The target was a DUF951 domain-containing protein from Bacillota, possibly a single domain of it, and the binder was a nanobody (VHH). All structures and outcomes were predicted, and none was measured.

Target sequence: MLVRYEVGDIVKMKKSHPCGSDRWEITRTGIDFGLKCIGCGRYVLVPRPKFEKAVKEIVEHKAT

Starting nanobody: QLQLVESGGGLVQAGGSMRLSCAASGTIPPFAMGWHRQAPGKQRELVARIGDDFIKYDDSVKGRFTISRDNTKNTVYLQMNSLKVEDTAVYYCAALVRIGPGLDSAKQYWGQGTQVTVSS

The predicted pose of the binder on its target:
Amino acid sequence: MLVRYEVGDIVKMKKSHPCGSDRWEITRTGIDFGLKCIGCGRYVLVPRPKFEKAVKEIVEHKAT
Amino acid sequence: QLQLVESGGGLVQAGGSMRLSCAASGTIPPFAMGWHRQAPGKQRELVARIGDDFIKYDDSVKGRFTISRDNTKNTVYLQMNSLKVEDTAVYYCAALVRIGPGLDSAKQYWGQGTQVTVSS
Repeated sequence: MLVRYEVGDIVKMKKSHPCGSDRWEITRTGIDFGLKCIGCGRYVLVPRPKFEKAVKEIVEHKAT
Repeated sequence: QLQLVESGGGLVQAGGSMRLSCAASGTIPPFAMGWHRQAPGKQRELVARIGDDFIKYDDSVKGRFTISRDNTKNTVYLQMNSLKVEDTAVYYCAALVRIGPGLDSAKQYWGQGTQVTVSS
């Protein structure tokens, strides 16, 4: 099954960020993913394969 | 490395106010700072955190506590108003520093903690 990630989605990561949160907002999609930590506001840009290995699940899709 | 110097704390009557300060010293400023607190027999929990475009409060302190930063972004203040006995805890300053570009590339530093005691 093909997983589609969209800007605005909230994902739960397999490991917590050092701030204590495991929730991230997708701010950018494509070859690289932009992510903002919900717990501390940290922005990172990671390659899609690394992002996909780190994600546990989508916990919230963007509102329509 | 980062060192955190806390000031403030002490004994106050319920309904009173208190202000905590925390100054970070080091070569790279933290991207976020804030406070956690730990009451006897409980786990340390986030109270408030501030970053460049980010402020977060625990629900139990919203409307009563205000976090702010000075212009240098190296000193953070917690104004605690309308204090309740349940606010009694050790308050720890915390700071987050970038250590690389990746998902886990941050480090959290802790102050020594300061006791806040709210008497009825």

Numbering ran sequentially along each chain, without an antibody scheme. The target site comprised two loops, K14 to C19 and I38 to C40, with nearby strand and helix residues including W24, L35, R42, V46 and A54. Initially, the binder's CDR1 placed F31 against target C40 and R42, while its CDR2 residues R49 and F54 covered target I38 to G41. CDR3 met target P18, C19 and R42, and set its L103 against a hydrophobic patch around target W24. Each design was made from the baseline, the best design up to that point, and compared with it.

## Design 1

D53A + G102Y greatly reduced predicted target engagement. Binder D53 had only grazed target K36, as G102 had target R42 and V44, yet the variant could not be placed confidently. These light contacts did not explain the loss, although CDR3 may have needed glycine's flexibility.

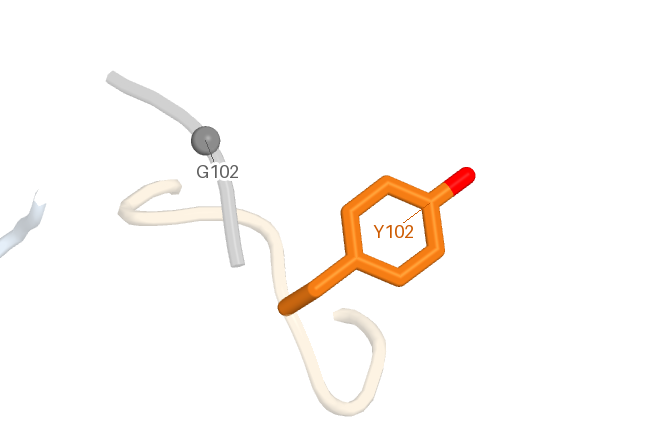
G102Y overlaid on the earlier pose, with the old side chain gray and the new orange; target residues, otherwise blue, are too distant to appear. These views use one predicted model apiece and draw its polar contacts as dashes; some don't hold up in repeat predictions, and the text doesn't count them.

## Design 2

Under R98D + Q108L, the modelled interface became stronger. Binder R98 had held a positive charge beside target R42, whereas D98 formed a salt bridge with it. That arginine also gained backbone hydrogen bonds from binder G102 and L103 and packing from A106. Position 108 stayed peripheral, so charge reversal was the likelier cause, though not isolated. This design became the baseline.

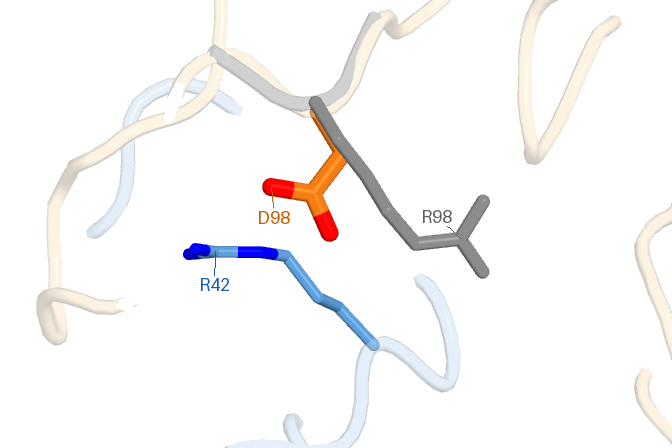
R98D beside target R42.

## Design 3

The net result of D104E + S105Y was poorer predicted binding. In CDR3, the longer E104 still lay against target K15 but lost the salt bridge to it, while Y105 kept the backbone hydrogen bond to target R42. Either the uncompensated loss of the ion pair or the tyrosine's bulk may have been responsible.

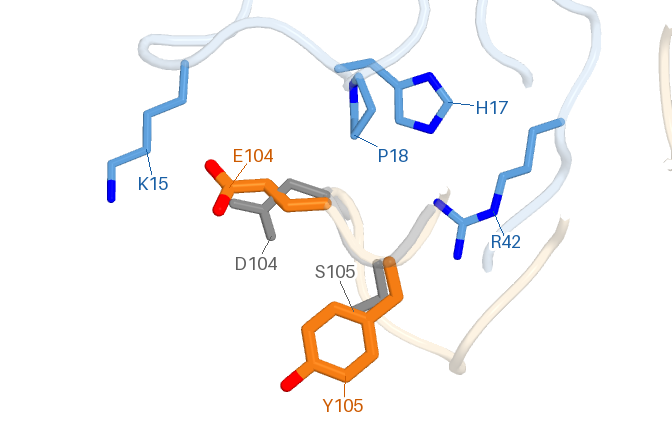
D104E + S105Y with target K15, H17, P18 and R42.

## Design 4

With D98S + A106L, predicted binding deteriorated. Serine replaced the salt bridge to target R42 with a hydrogen bond, and binder G102 and L103 lost their backbone bonds to that residue. The larger L106 reached target H17, but the gains there apparently did not offset a looser hold on the arginine.

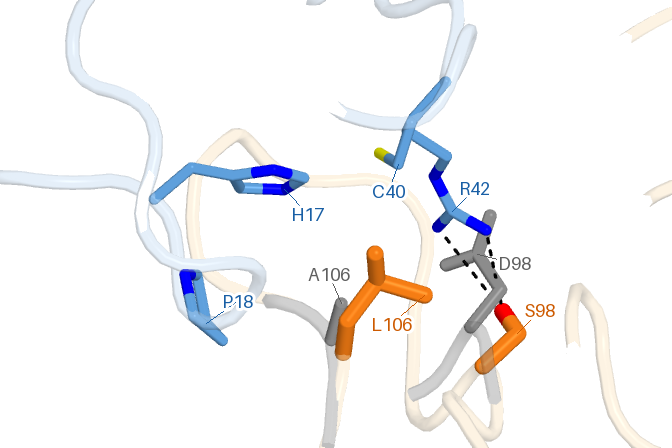
D98S + A106L with target H17, P18, C40 and R42.

## Design 5

D98E left computed engagement comparable to the baseline. Glutamate preserved the salt bridge and also rested against target R42, suggesting that charge mattered more here than length. The binder retained D98.

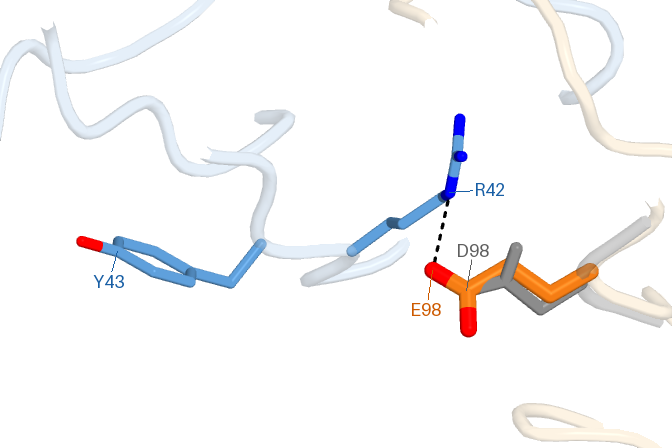
D98E with target R42 and Y43.

## Design 6

Under R49G + F54Y + A106G, the predicted interface became far weaker. Binder R49 had hydrogen-bonded to the backbone of target G39, F54 had covered the same loop, and A106 had contacted target P18 and R42. No reliable pose remained, and the cost of each change could not be separated.

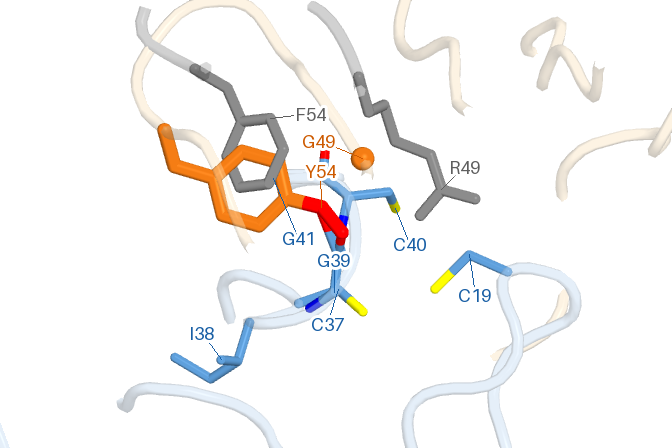
R49G + F54Y with target C19 and C37 to G41.

## Design 7

F54I + L103V resulted in much poorer predicted binding. Both side chains stayed hydrophobic but became smaller and branched near the backbone. They may have fitted less well where F54 had met target I38 to G41 and L103 had met target M13, W24 and V44, but the complex was too uncertain to show this.

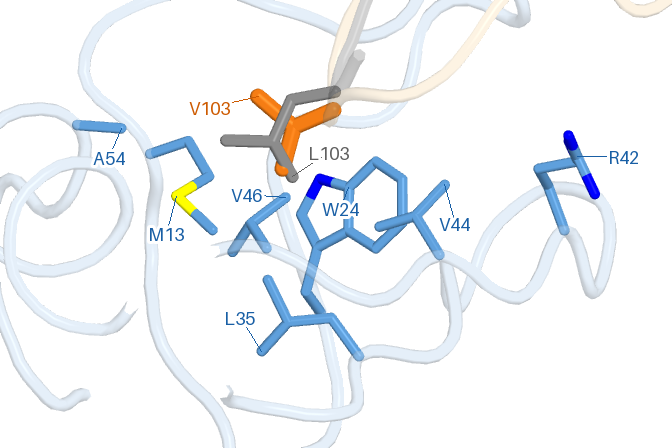
L103V with target M13, W24, L35, V44 and V46.

## Design 8

With R49H + F54Y, expected binding deteriorated sharply, leaving no dependable pose. Histidine may have been too short to reach the backbone of target G39 as arginine had, and tyrosine added a hydroxyl to a ring that had lain against the same loop.

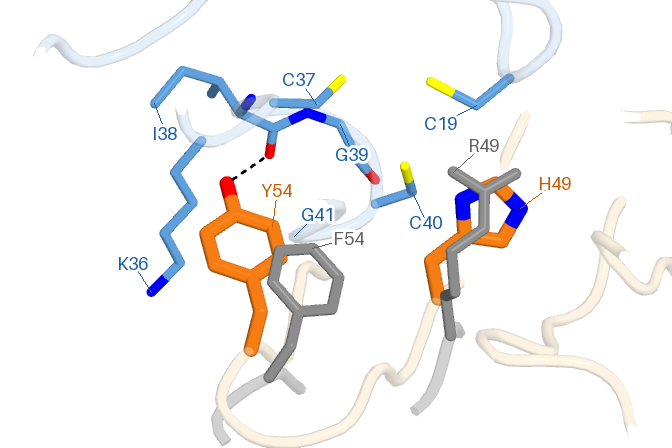
R49H + F54Y with target C19 and K36 to G41.

## Design 9

R49H + D104E + L108H greatly reduced modelled engagement. The changes put at risk the binder's hydrogen bond to target G39, its salt bridge to target K15 and a slight contact with target P18. Without a credible placement, their individual effects remained unresolved.

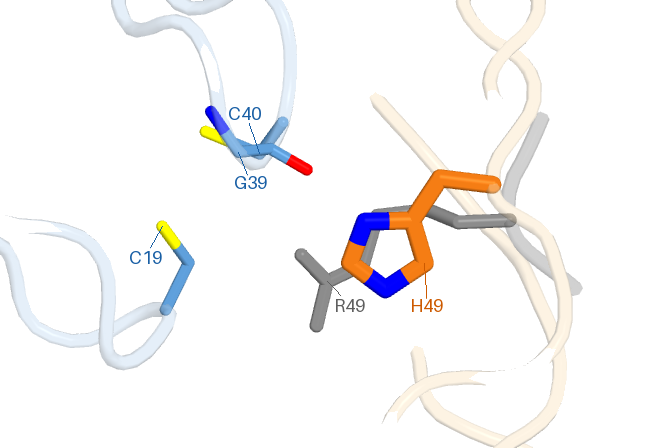
R49H with target C19, G39 and C40.

## Design 10

Under F54D + G102E, the computed interface became far weaker, and its geometry was uncertain. Acidic side chains replaced both the ring covering target I38 to G41 and a glycine whose backbone had bonded to target R42. Lost packing and a more restricted CDR3 were both plausible causes.

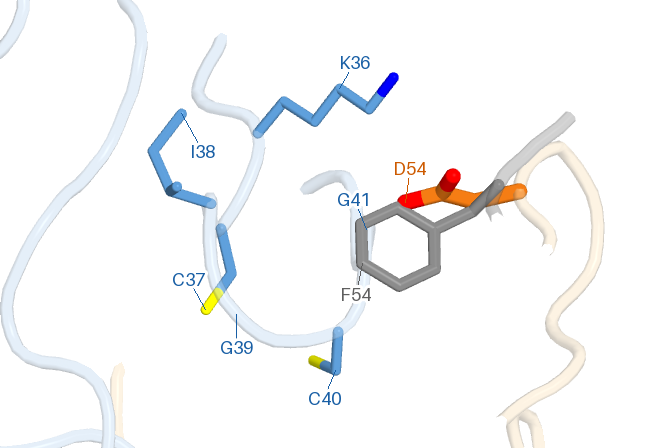
F54D with target K36 to G41.

## Design 11

The outcome of R49F + D104M was much poorer predicted binding. Binder F49, whose ring cannot donate arginine's hydrogen bond, merely brushed target G39 and C40. Binder M104 lay against target K15 and S16 without a salt bridge. Losing these polar interactions apparently outweighed a new backbone bond from binder L103 to target H17.

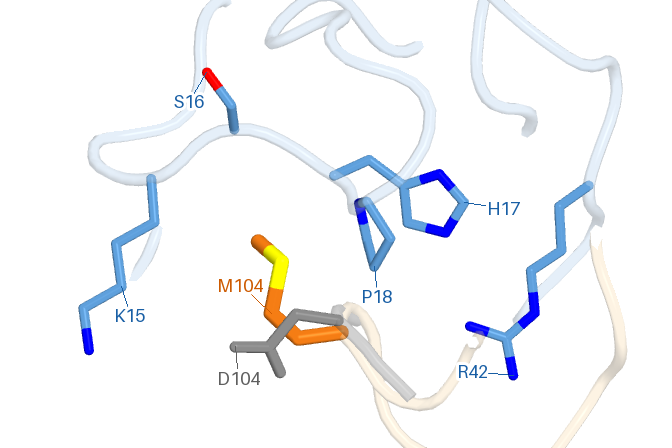
D104M with target K15 to P18 and R42.

## Design 12

With D104Y, predicted binding improved. Tyrosine gave up the salt bridge to target K15 and spread along target K15, S16 and H17, while binder L103 lost contact with target V44. Broad aromatic packing on this loop seemed to be worth more than the ion pair, perhaps because water competes well for charged groups. Y104 entered the baseline.

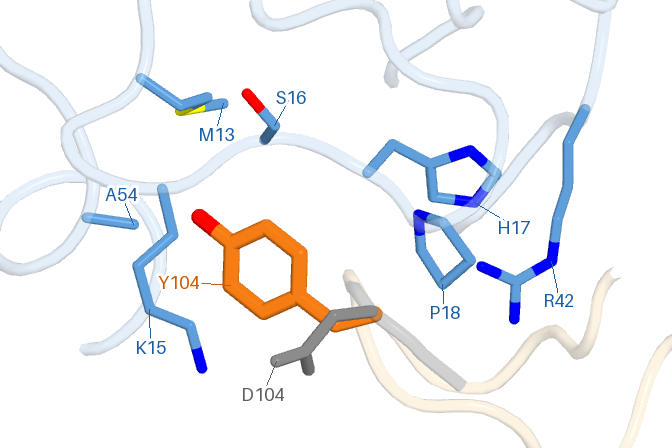
D104Y with target K15 to P18 and R42.

## Design 13

L103I + S105D + L108M improved computed engagement. Binder I103 kept its contact with target W24 and exchanged target M13 for L35 and V46. Binder D105 preserved the backbone bond to target R42 while adding a potentially favorable negative charge, and M108 settled against target C19, whereas leucine had only skimmed target P18. No change could be credited alone, and all three were carried forward.

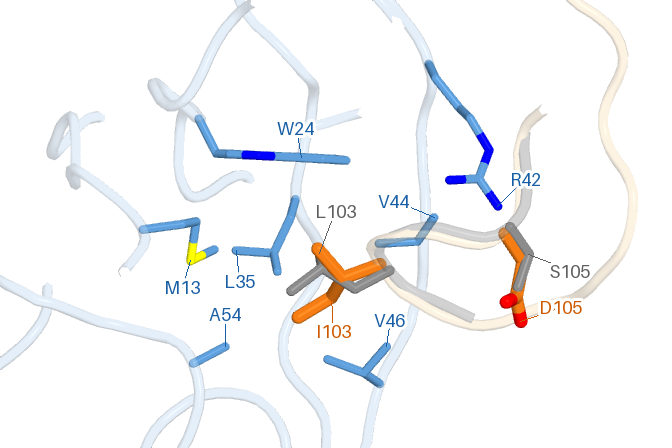
L103I + S105D with target M13, W24, L35, R42 and V46.

## Design 14

Under M108F, the modelled interface became weaker. Phenylalanine still met target C19, but binder F54, L96 and A106 lost their packing with target I38, C19 and P18, respectively. The rigid ring may have displaced its neighbours, at a cost that a new backbone bond from binder D53 to target K36 did not repay.

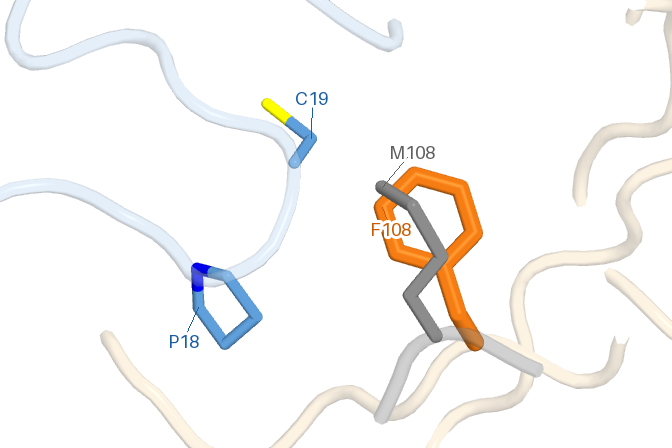
M108F with target P18 and C19.

## Design 15

A32I + D53Y + F54T led to much poorer predicted binding. In CDR1, I32 pressed more closely on target C40 than alanine had. In CDR2, however, neither Y53 nor T54 held a consistent contact, and R49 no longer packed against target C40. Uncovering this loop probably contributed to the decline.

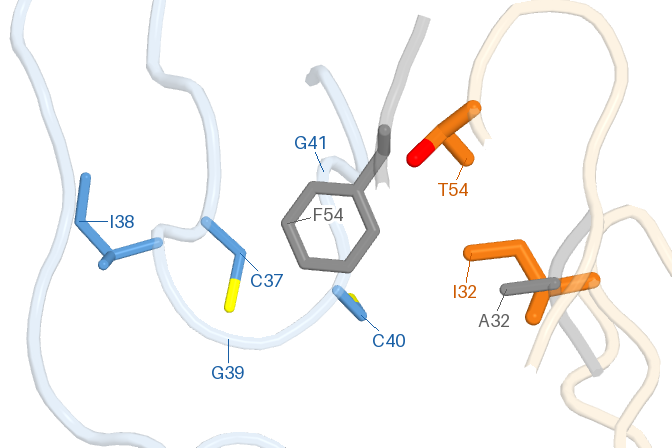
A32I + F54T with target C37 to G41.

## Design 16

With F31T + R49K + I103D, expected binding deteriorated severely, and no convincing complex emerged. The binder lost its ring against target C40 and R42, shortened the side chain bonded to the backbone of target C19 and G39, and put a charge where isoleucine had met the hydrophobic patch. Any of these could have been costly.

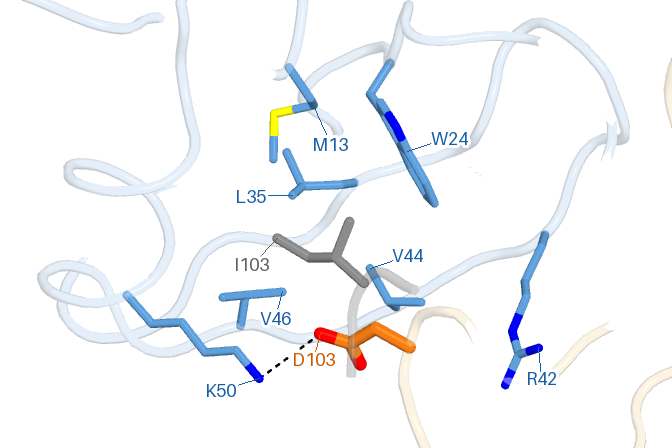
I103D with target M13, W24, L35, V44 and V46.

## Design 17

I103H greatly reduced predicted engagement. Histidine retained contacts with target W24, V46 and R42, reached target A54 and added a backbone bond to target H17, but lost target L35. The contacts alone hardly explained so large a decline; partly burying a polar ring in a hydrophobic patch was a possible reason.

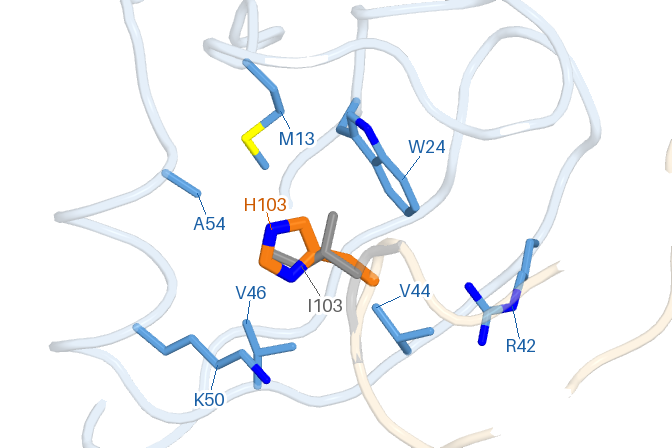
I103H with target W24, R42, V46 and A54.

## Design 18

Under F54D, the computed interface became weaker. Where phenylalanine had covered target I38 to G41, aspartate scarcely reached C40 and G41. Binder K56 gained a hydrogen bond to the backbone of target I38 and packing with target G39, perhaps softening the loss. This single change supported a role for the ring itself.

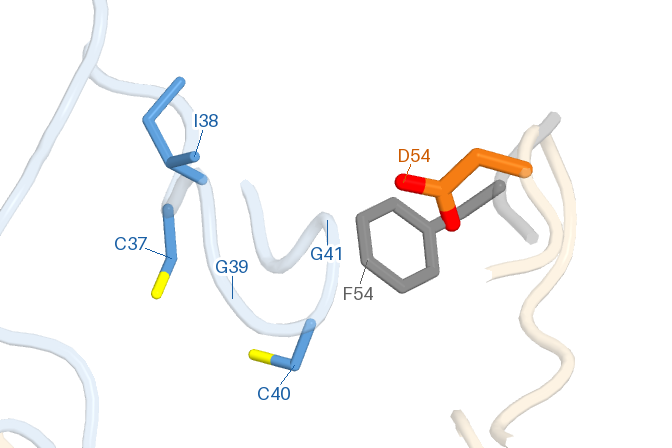
F54D with target C37 to G41.

## Design 19

The overall effect of Y104D + A106L was poorer predicted binding. Aspartate restored the salt bridge to target K15 at the expense of tyrosine's packing, reversing an earlier favorable change. Binder L106 again reached target H17, while binder L96 and I103 lost target C40 and L35, respectively. Leucine may have crowded CDR3, but it was never tested alone.

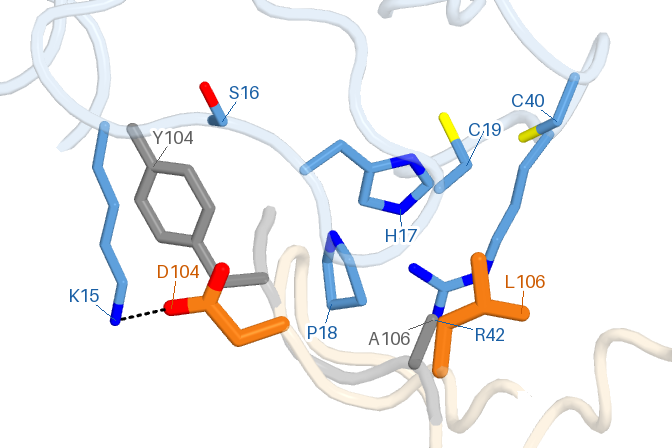
Y104D + A106L with target K15 to C19, C40 and R42.

## The best design and its interface

Design 13 was the best overall, carrying R98D + L103I + D104Y + S105D + Q108M, all in CDR3. It was predicted to bind far better than the starting nanobody, with a confidently modelled interface.

Final sequence: QLQLVESGGGLVQAGGSMRLSCAASGTIPPFAMGWHRQAPGKQRELVARIGDDFIKYDDSVKGRFTISRDNTKNTVYLQMNSLKVEDTAVYYCAALVDIGPGIYDAKMYWGQGTQVTVSS

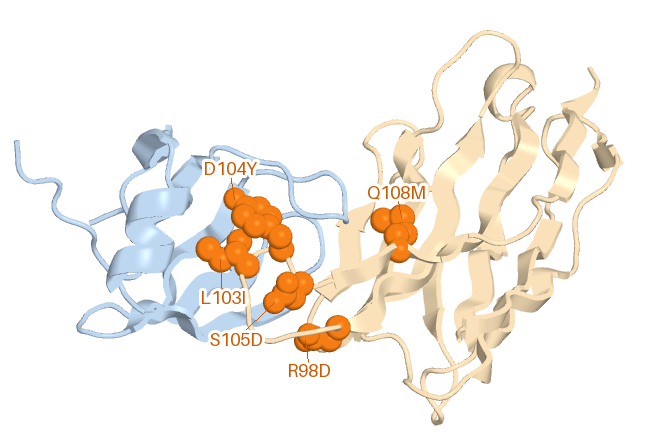
The final complex, with the target pale blue, the binder pale orange and side chains that differ from the start as orange spheres.

The predictions favored a binder that surrounded target R42, using an acidic side chain at position 98 and backbone hydrogen bonds from G100, G102, I103 and D105. Around this centre, they favored isoleucine or leucine at binder position 103 for the patch at target W24, tyrosine at 104 along target K15 and S16, and flexible methionine over phenylalanine at 108 against target C19.

At the target's I38 to C40 loop, the preferred residues were the binder's original ones: F54 for aromatic cover, R49 for hydrogen bonding to the target backbone, and F31 and L96 against target C40. Every design that replaced R49 fared far worse, although each also carried other changes.

The predictions argued against a positive charge at binder position 98, polar residues at 103 and small polar residues at 54. Less certainly, since the evidence came from combined changes, they also favored leaving glycine at 102 and alanine at 106.